Nanobody mutations against an FeS cluster biogenesis domain-containing protein

The target was an FeS cluster biogenesis domain-containing protein from Eubacteriales, possibly a single domain of the full protein.

Target sequence: MNIKIEPTVFAELKDAMTKEGKTAARFYASGCGCKGPVFDISFDHVKEDDVVEEFEGTKFVYEKDFAAALKAPEIIKTENGFAVKRSACGC

The binder was a nanobody of 114 residues, which began as: QVQLVETGGGLVQPGGSLRLSCTASGFTSSYYYMTWYRQAPGKQRELVAVITITSGTTNYTDSVRGRFTISRDNTKNMVYLQMNSLKPEDTAVYYCNVDGSDSWGQGTQVTVSS

Folding the sequences together gives this model.
């Protein structure tokens, strides 16, 4: 996994995780986009079957079955929290 | 080399149901996800539903949520799409896919018309 995140967004993510009392950021599928699954970020603890990635001292977790969709996720801040940047949909 | 075969399409009236099947072969990964896409004439292929093969986590595009159900068969790498309450806007060629790969089958035509 090769995570892309702006330093200011990463600082906000770590602060939010600490305020929720959690130790990991979880990639989870929240829906379908035009080119693939849509992922959002929740804060959680590591679970038994998680894939665990460390990035700059922070743990990121996800389901094994989504490894191909999460090879190089770009994390952005949205109105509703943190998410993986979606591929552009054709209009 | 991934091979995908879609079956189960047909002509149905609005409000009808169809069940699509997808057989996937020619890959070695034990952990992957499968998807259904659809493509209407003159439109781009769009994602309809997702299932993770080992955990069974599902997701849907908003226009089909509550009407379509994606499921899997653990024994033959088969994935299904149960389509209920079909609408004319569901008319498309339906394709399955493994891990968002560039490999595609021929698809199966679904036509919803009175």
């Amino acid at each position: 996994m090769n995570i892309k995140i702006e330093p200011t967004v990463f600082a906000e993510l770590k602060d939010a995780m600490t305020k929720e009392g959690k130790t990991a950021a979880r990639f989870y599928a929240s829906g379908c986009g035009c080119k693939g699954p849509v992922f959002d970020i929740s804060f959680d603890h590591v679970k038994e079957d998680d894939v665990v990635e460390e990035f700059e001292g922070t743990k990121f977790v996800y389901e094994k079955d989504f490894a191909a969709a999460l090879k190089a996720p770009e994390i952005i801040k949205t109105e509703n929290g943190f998410a993986v940047k979606r591929s552009a949909c054709g209009c | 080399q991934v091979q995908l075969v879609e079956t189960g399409g047909g002509l149905v009236q609005p409000g009808g149901s169809l069940r699509l099947s997808c057989t996937a072969s020619g890959f070695t990964s034990s952990y992957y996800y499968m998807t259904w896409y659809r493509q209407a004439p003159g439109k781009q292929r769009e994602l309809v539903a997702v299932i993770t093969i080992t955990s069974g986590t599902t997701n849907y595009t908003d226009s089909v949520r509550g009407r379509f159900t994606i499921s899997r068969d653990n024994t033959k790498n088969m994935v299904y799409l149960q389509m209920n309450s079909l609408k004319p806007e569901d008319t498309a060629v339906y394709y399955c896919n493994v891990d968002g790969s560039d490999s595609w089958g021929q698809g199966t035509q679904v036509t919803v018309s009175s």

Residues are numbered sequentially along each chain, not by an antibody scheme. The site lay mainly on two stretches of the target. One, A29 to P37, was strand and loop rich in small residues. The other comprised the loop residues E63, K64, D65 and F66, followed by A68 and A69 in a helix.

Every change in binding described here was computed from predicted structures, and nothing was measured. Each round tested a mutation on the baseline, meaning the best design up to that point.

Round 1. T57R, in CDR2, sharply reduced predicted binding and was discarded. The threonine had hydrogen-bonded to target E63, whereas with arginine the nanobody could not be placed reliably. Arginine might seem a natural partner for glutamate, but it was perhaps too long for a spot that threonine already reached.

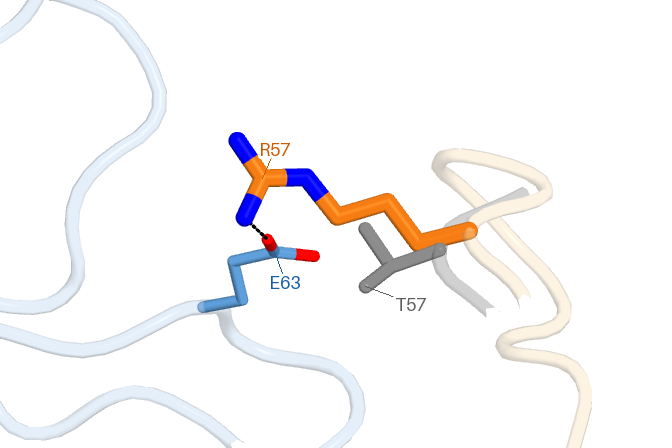
T57R beside target E63, with the old side chain in gray, the new one in orange and the target in blue. The close-ups each come from a single predicted structure, whose polar contacts are dashed; the text counts only contacts that most of the models share.

Round 2. With Y31W, in CDR1, the modelled interaction got much weaker, and the starting design remained the baseline. The tyrosine had rested against target K64. The tryptophan variant had no convincing binding mode, so a poor fit of the larger ring was only a possible explanation.

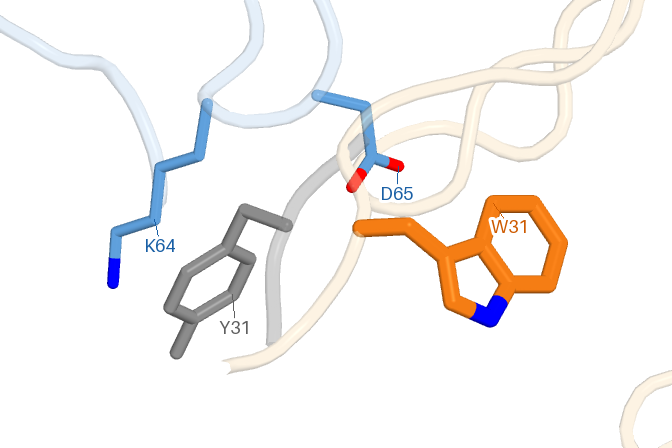
Y31W laid onto the earlier design's pose, with target K64 and D65.

Round 3. T54N, in CDR2, improved predicted binding and became the baseline. Like threonine, asparagine lay against target D65 and hydrogen-bonded to it through both backbone and side chain. Elsewhere, binder Y31 gained contact with D65, while framework Q44 let go of target G90. The amide may have offered the carboxylate a better geometry, although the unchanged local contacts did not establish this.

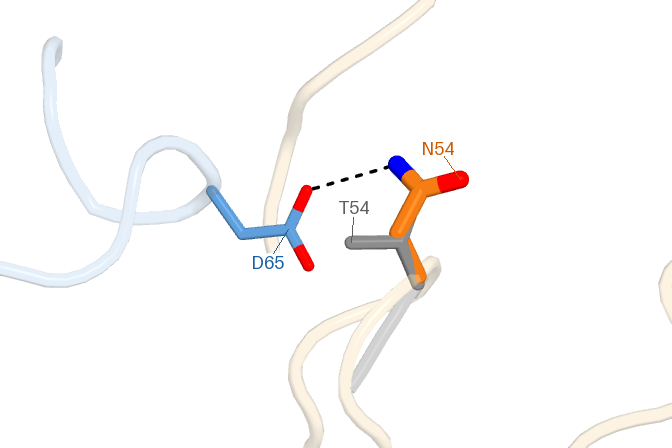
T54N shown with target D65.

Round 4. D99L, in CDR3, was predicted to impair binding severely and was dropped. The aspartate had touched A68 in the target's helix. Leucine would ordinarily suit an alanine neighbour, yet no dependable complex emerged, suggesting that this position needed the polarity or compactness of aspartate.

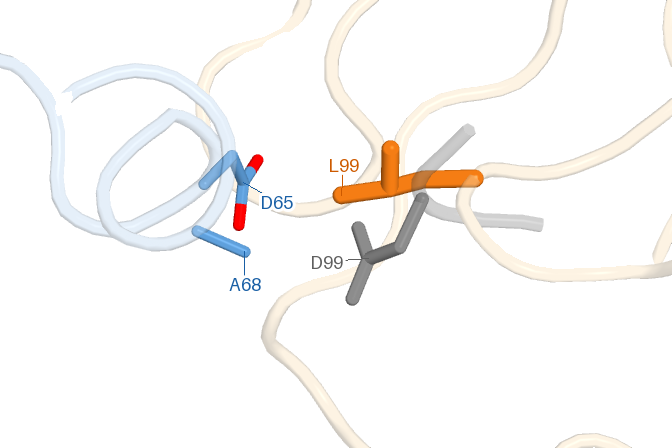
D99L near target D65 and A68.

Round 5. S55K, in CDR2, left predicted binding essentially unchanged, so serine stayed. Its hydrogen bonds to target E63 and D65 gave way to simple contact between the lysine and E63. Meanwhile, binder T52 gained a hydrogen bond and packing with E63, and framework L47 reached target P37. These gains, along with a positive charge near an acidic loop, may have offset the lost bonds.

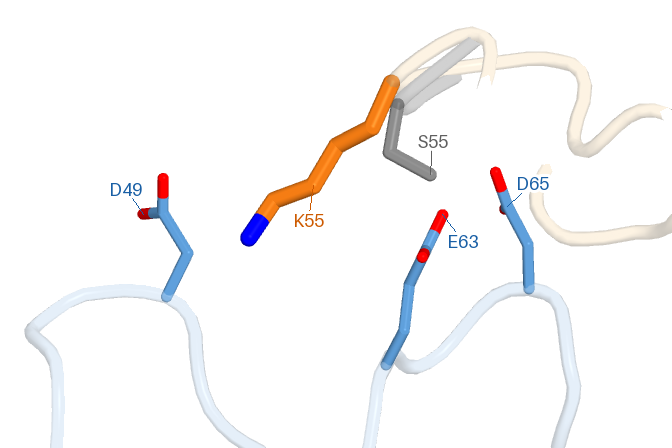
S55K with target D49, E63 and D65.

Round 6. The modelled interaction got weaker with the CDR1 mutation Y31T, which was not kept. In the baseline, tyrosine lay across both K64 and D65 of the target. Threonine retained only K64, probably because its short, branched side chain could not span the pair.

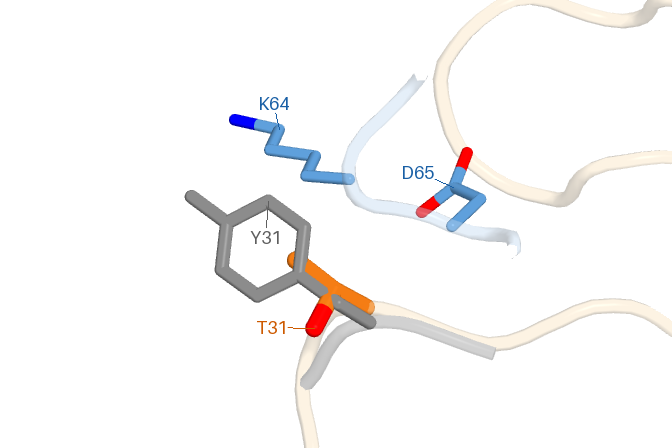
Y31T beside target K64 and D65.

Round 7. Y31Q reduced predicted binding, and tyrosine was retained. Glutamine also held on to target K64 while losing D65. Since it is longer than threonine and still polar, extra reach and hydrogen-bonding capacity apparently could not stand in for the tyrosine ring.

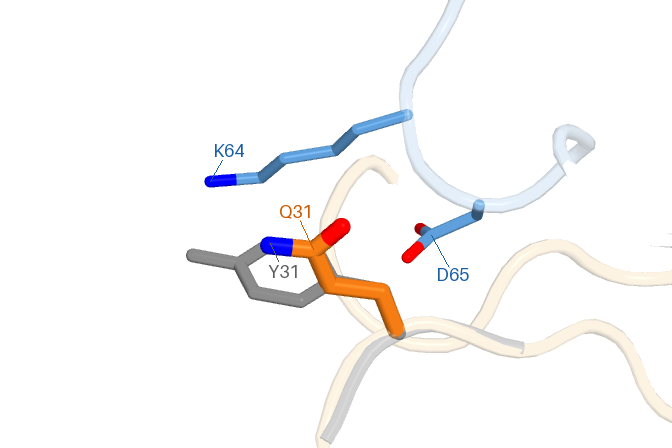
Y31Q beside target K64 and D65.

Round 8. Y31W, now on the baseline carrying N54, was predicted to impair binding heavily and was rejected. The tyrosine's contacts with target K64 and D65 gave way to an uncertain placement of the whole nanobody. As in round 2, a larger aromatic group seemed to be no substitute.

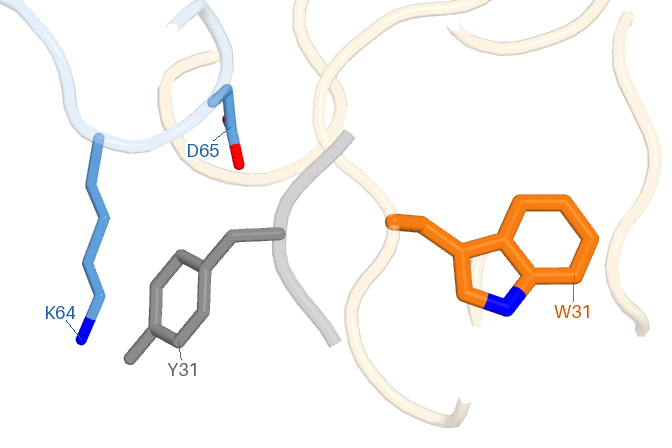
Y31W superimposed on the earlier design's pose, alongside target K64 and D65.

Round 9. N59L, in CDR2, made the modelled interaction stronger and was carried forward. Asparagine had sat against target A29 and G31 and hydrogen-bonded to their backbone. Leucine kept the packing without those bonds, and binder V50 lost touch with target P37 and F66. A nonpolar side chain plausibly suited this strand of small residues, since it could cover the surface without the cost of stripping water from an amide.

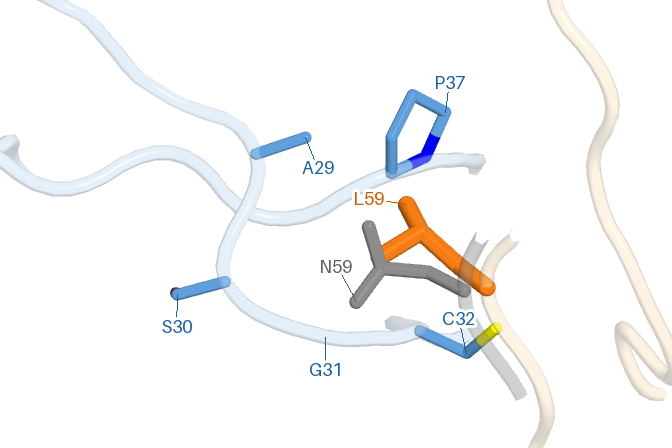
N59L with target A29, S30, G31, C32 and P37.

Round 10. Predicted binding was greatly reduced by N54D, in CDR2, so asparagine remained. Its backbone and side chain had both hydrogen-bonded to target D65, but the aspartate variant found no trustworthy pose. The two residues are nearly the same shape, which pointed to chemistry: the mutation removed a hydrogen-bond donor and would have set one negative charge against another.

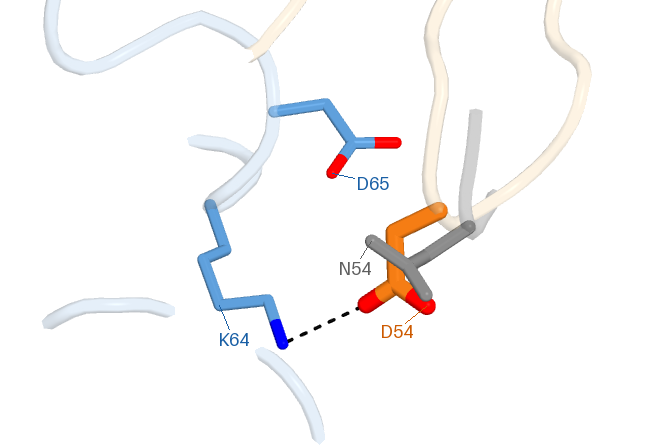
N54D near target K64 and D65.

Round 11. L59S, in CDR2, weakened the modelled interaction and was set aside. Serine made a hydrogen bond to the backbone of target G31 but gave up leucine's packing against A29 and G31. Binder V50 regained target P37 and F66, and binder T57 leaned on target E63, without making up the difference. Together with round 9, this suggested that covering the strand mattered more than hydrogen bonding to it.

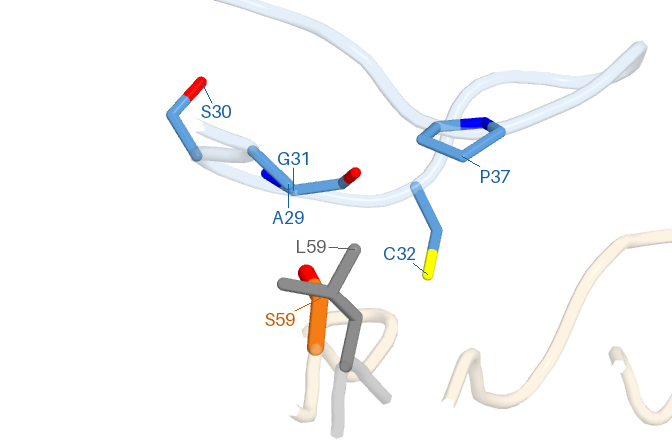
L59S with target A29 to C32 and P37.

Round 12. With Y32R, in CDR1, predicted binding was about the same, and the baseline kept its tyrosine. Both residues hydrogen-bonded to target D65 through their own backbone, and the only new contact was between binder V50 and target F66. A very different side chain was probably tolerated because that main-chain bond survived.

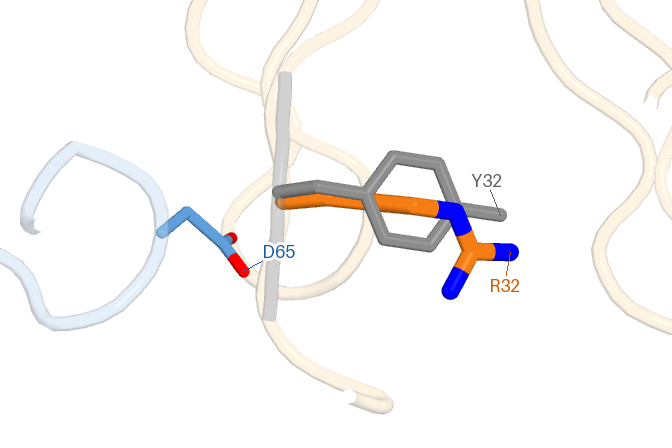
Y32R shown with target D65.

Round 13. Y31F, in CDR1, made the modelled interaction far weaker and was not adopted. Where tyrosine had met target K64 and D65, phenylalanine made no consistent contact. Binder Y32 traded its backbone bond to D65 for packing, binder Y33 lost target F66, and binder D99 lost target A68. New links from binder Q44 to target C91 and from binder T52 to D65 did not compensate. Only a hydroxyl had been removed, so that group may have helped seat CDR1, though no hydrogen bond from it to the target was seen.

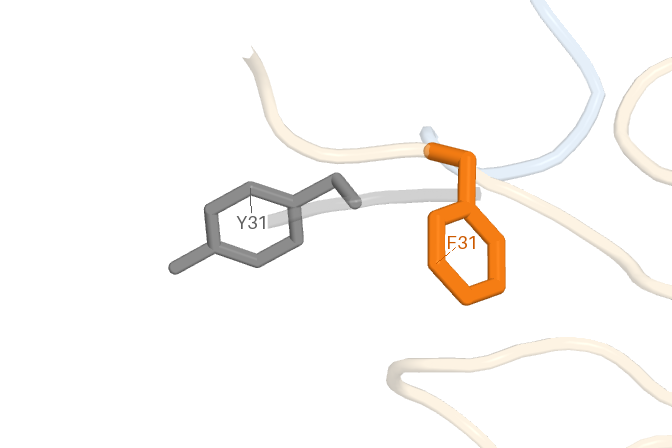
Y31F with the old binder laid onto the new pose and no target residue near enough to draw.

Round 14. T52N, in CDR2, was predicted to impair binding drastically, leaving the baseline as it was. Threonine had nestled against target D65 and F66, while the asparagine variant could not be positioned with any certainty. A larger, more polar group may have been hard to accommodate so close to the phenyl ring.

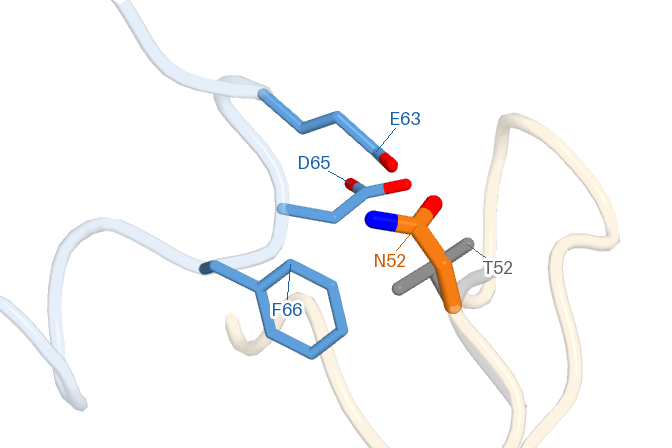
T52N laid onto the earlier design's pose, with target E63, D65 and F66.

Round 15. Predicted binding was improved by T52A, which joined the baseline. Alanine preserved the contacts with target D65 and F66. Around it, binder Y33 gained a backbone-to-backbone hydrogen bond with D65, and binder V50 and T57 both met F66, although binder S55 lost its side-chain bond to D65. Read alongside round 14, this suggested that a smaller residue let the target loop settle closer.

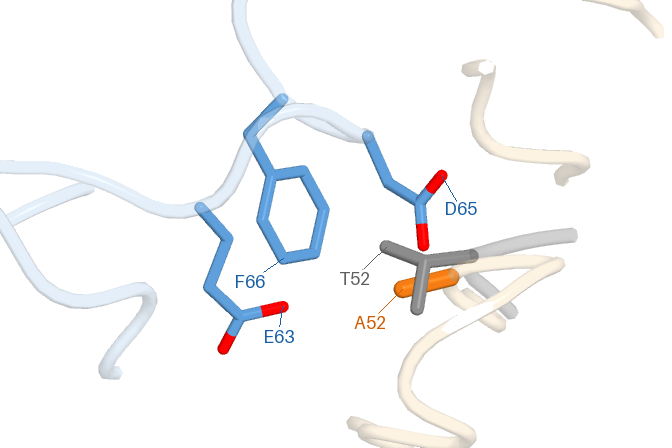
T52A beside target E63, D65 and F66.

Round 16. L59Y, in CDR2, reduced predicted binding by a wide margin, and leucine stayed. By now leucine covered target A29, S30 and G31. Tyrosine covered the same residues and added a hydrogen bond to the A29 backbone, but binder T57 lost both its bond to target E63 and its contact with F66. The bulky ring may have fitted locally at the expense of its neighbour.

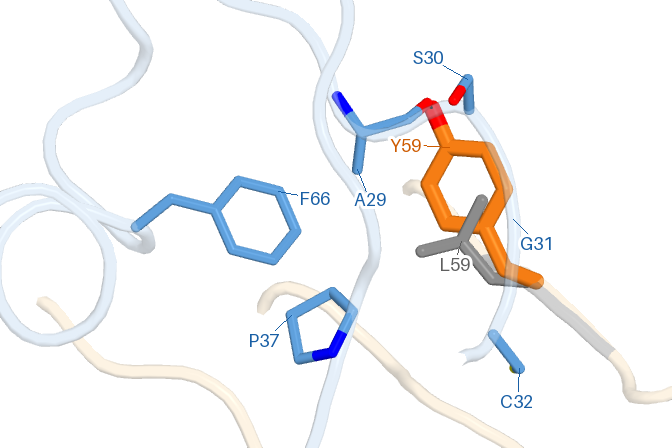
L59Y with target A29 to C32, P37 and F66.

Round 17. The modelled interaction became much weaker with Y32L, in CDR1, and the mutation was discarded. Leucine touched target D65, but the backbone hydrogen bond from this position disappeared. So did the backbone bonds from binder Y33 and I53 to D65, and binder Y31's contact with it, although binder S55 recovered its side-chain bond. Unlike arginine, leucine branches near the main chain, and it may have disturbed the loop shape that held D65.

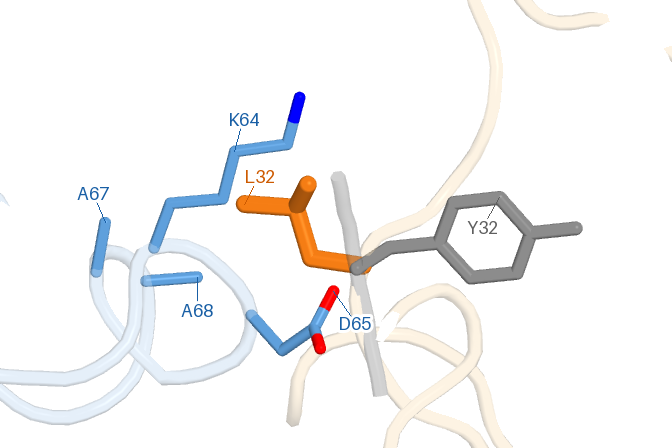
Y32L near target K64, D65, A67 and A68.

Round 18. V50M, in CDR2, was predicted to impair binding and was not retained. Valine had contacted target F66, whereas the longer methionine reached target C32, G36 and P37 instead. Touching more residues did not help, perhaps because a compact contact with the aromatic ring was worth more than a flexible chain lying along that glycine-rich stretch.

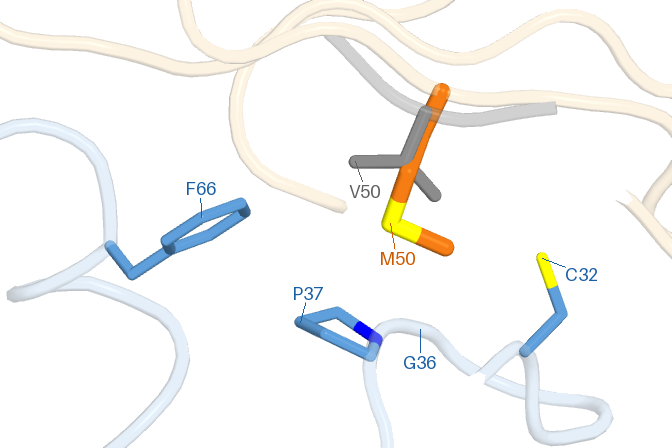
V50M with target C32, G36, P37 and F66.

The best design overall was the baseline from round 15, carrying T52A/T54N/N59L. Its predicted binding was greatly improved over the start, and its interface was modelled with confidence.

Final sequence: QVQLVETGGGLVQPGGSLRLSCTASGFTSSYYYMTWYRQAPGKQRELVAVIAINSGTTLYTDSVRGRFTISRDNTKNMVYLQMNSLKPEDTAVYYCNVDGSDSWGQGTQVTVSS

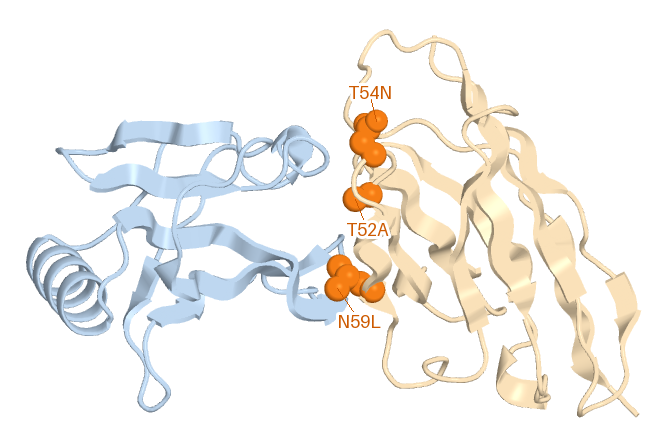
The whole final complex, with the target in pale blue, the binder in pale orange and the T52A/T54N/N59L side chains as orange spheres.

Overall, the predictions favored a binder that surrounded target D65 with hydrogen bonds, from the backbone of binder Y32, Y33, I53, N54 and S55 and from a neutral amide at position 54. Beside these, the short hydroxyl side chains of binder S55 and T57 engaged target E63, while binder Y33, V50, A52 and T57 gathered around target F66. Framework residues added support, Y37 bonding to the backbone of target K35 and L47 resting on target C32 and G36, though neither was mutated.

For the binder's side chains, the predictions favored a very small residue at 52, a medium-sized nonpolar one at 59 to cover target A29 to G31, and tyrosine at 31 over every replacement tried. Lysine at 55 and arginine at 32 were tolerated without gain. The changes to avoid were a negative charge at 54, leucine at 32 or 99, serine or tyrosine at 59, and the larger side chains tried at 50, 52 and 57, where compact residues appeared to fit best around target F66.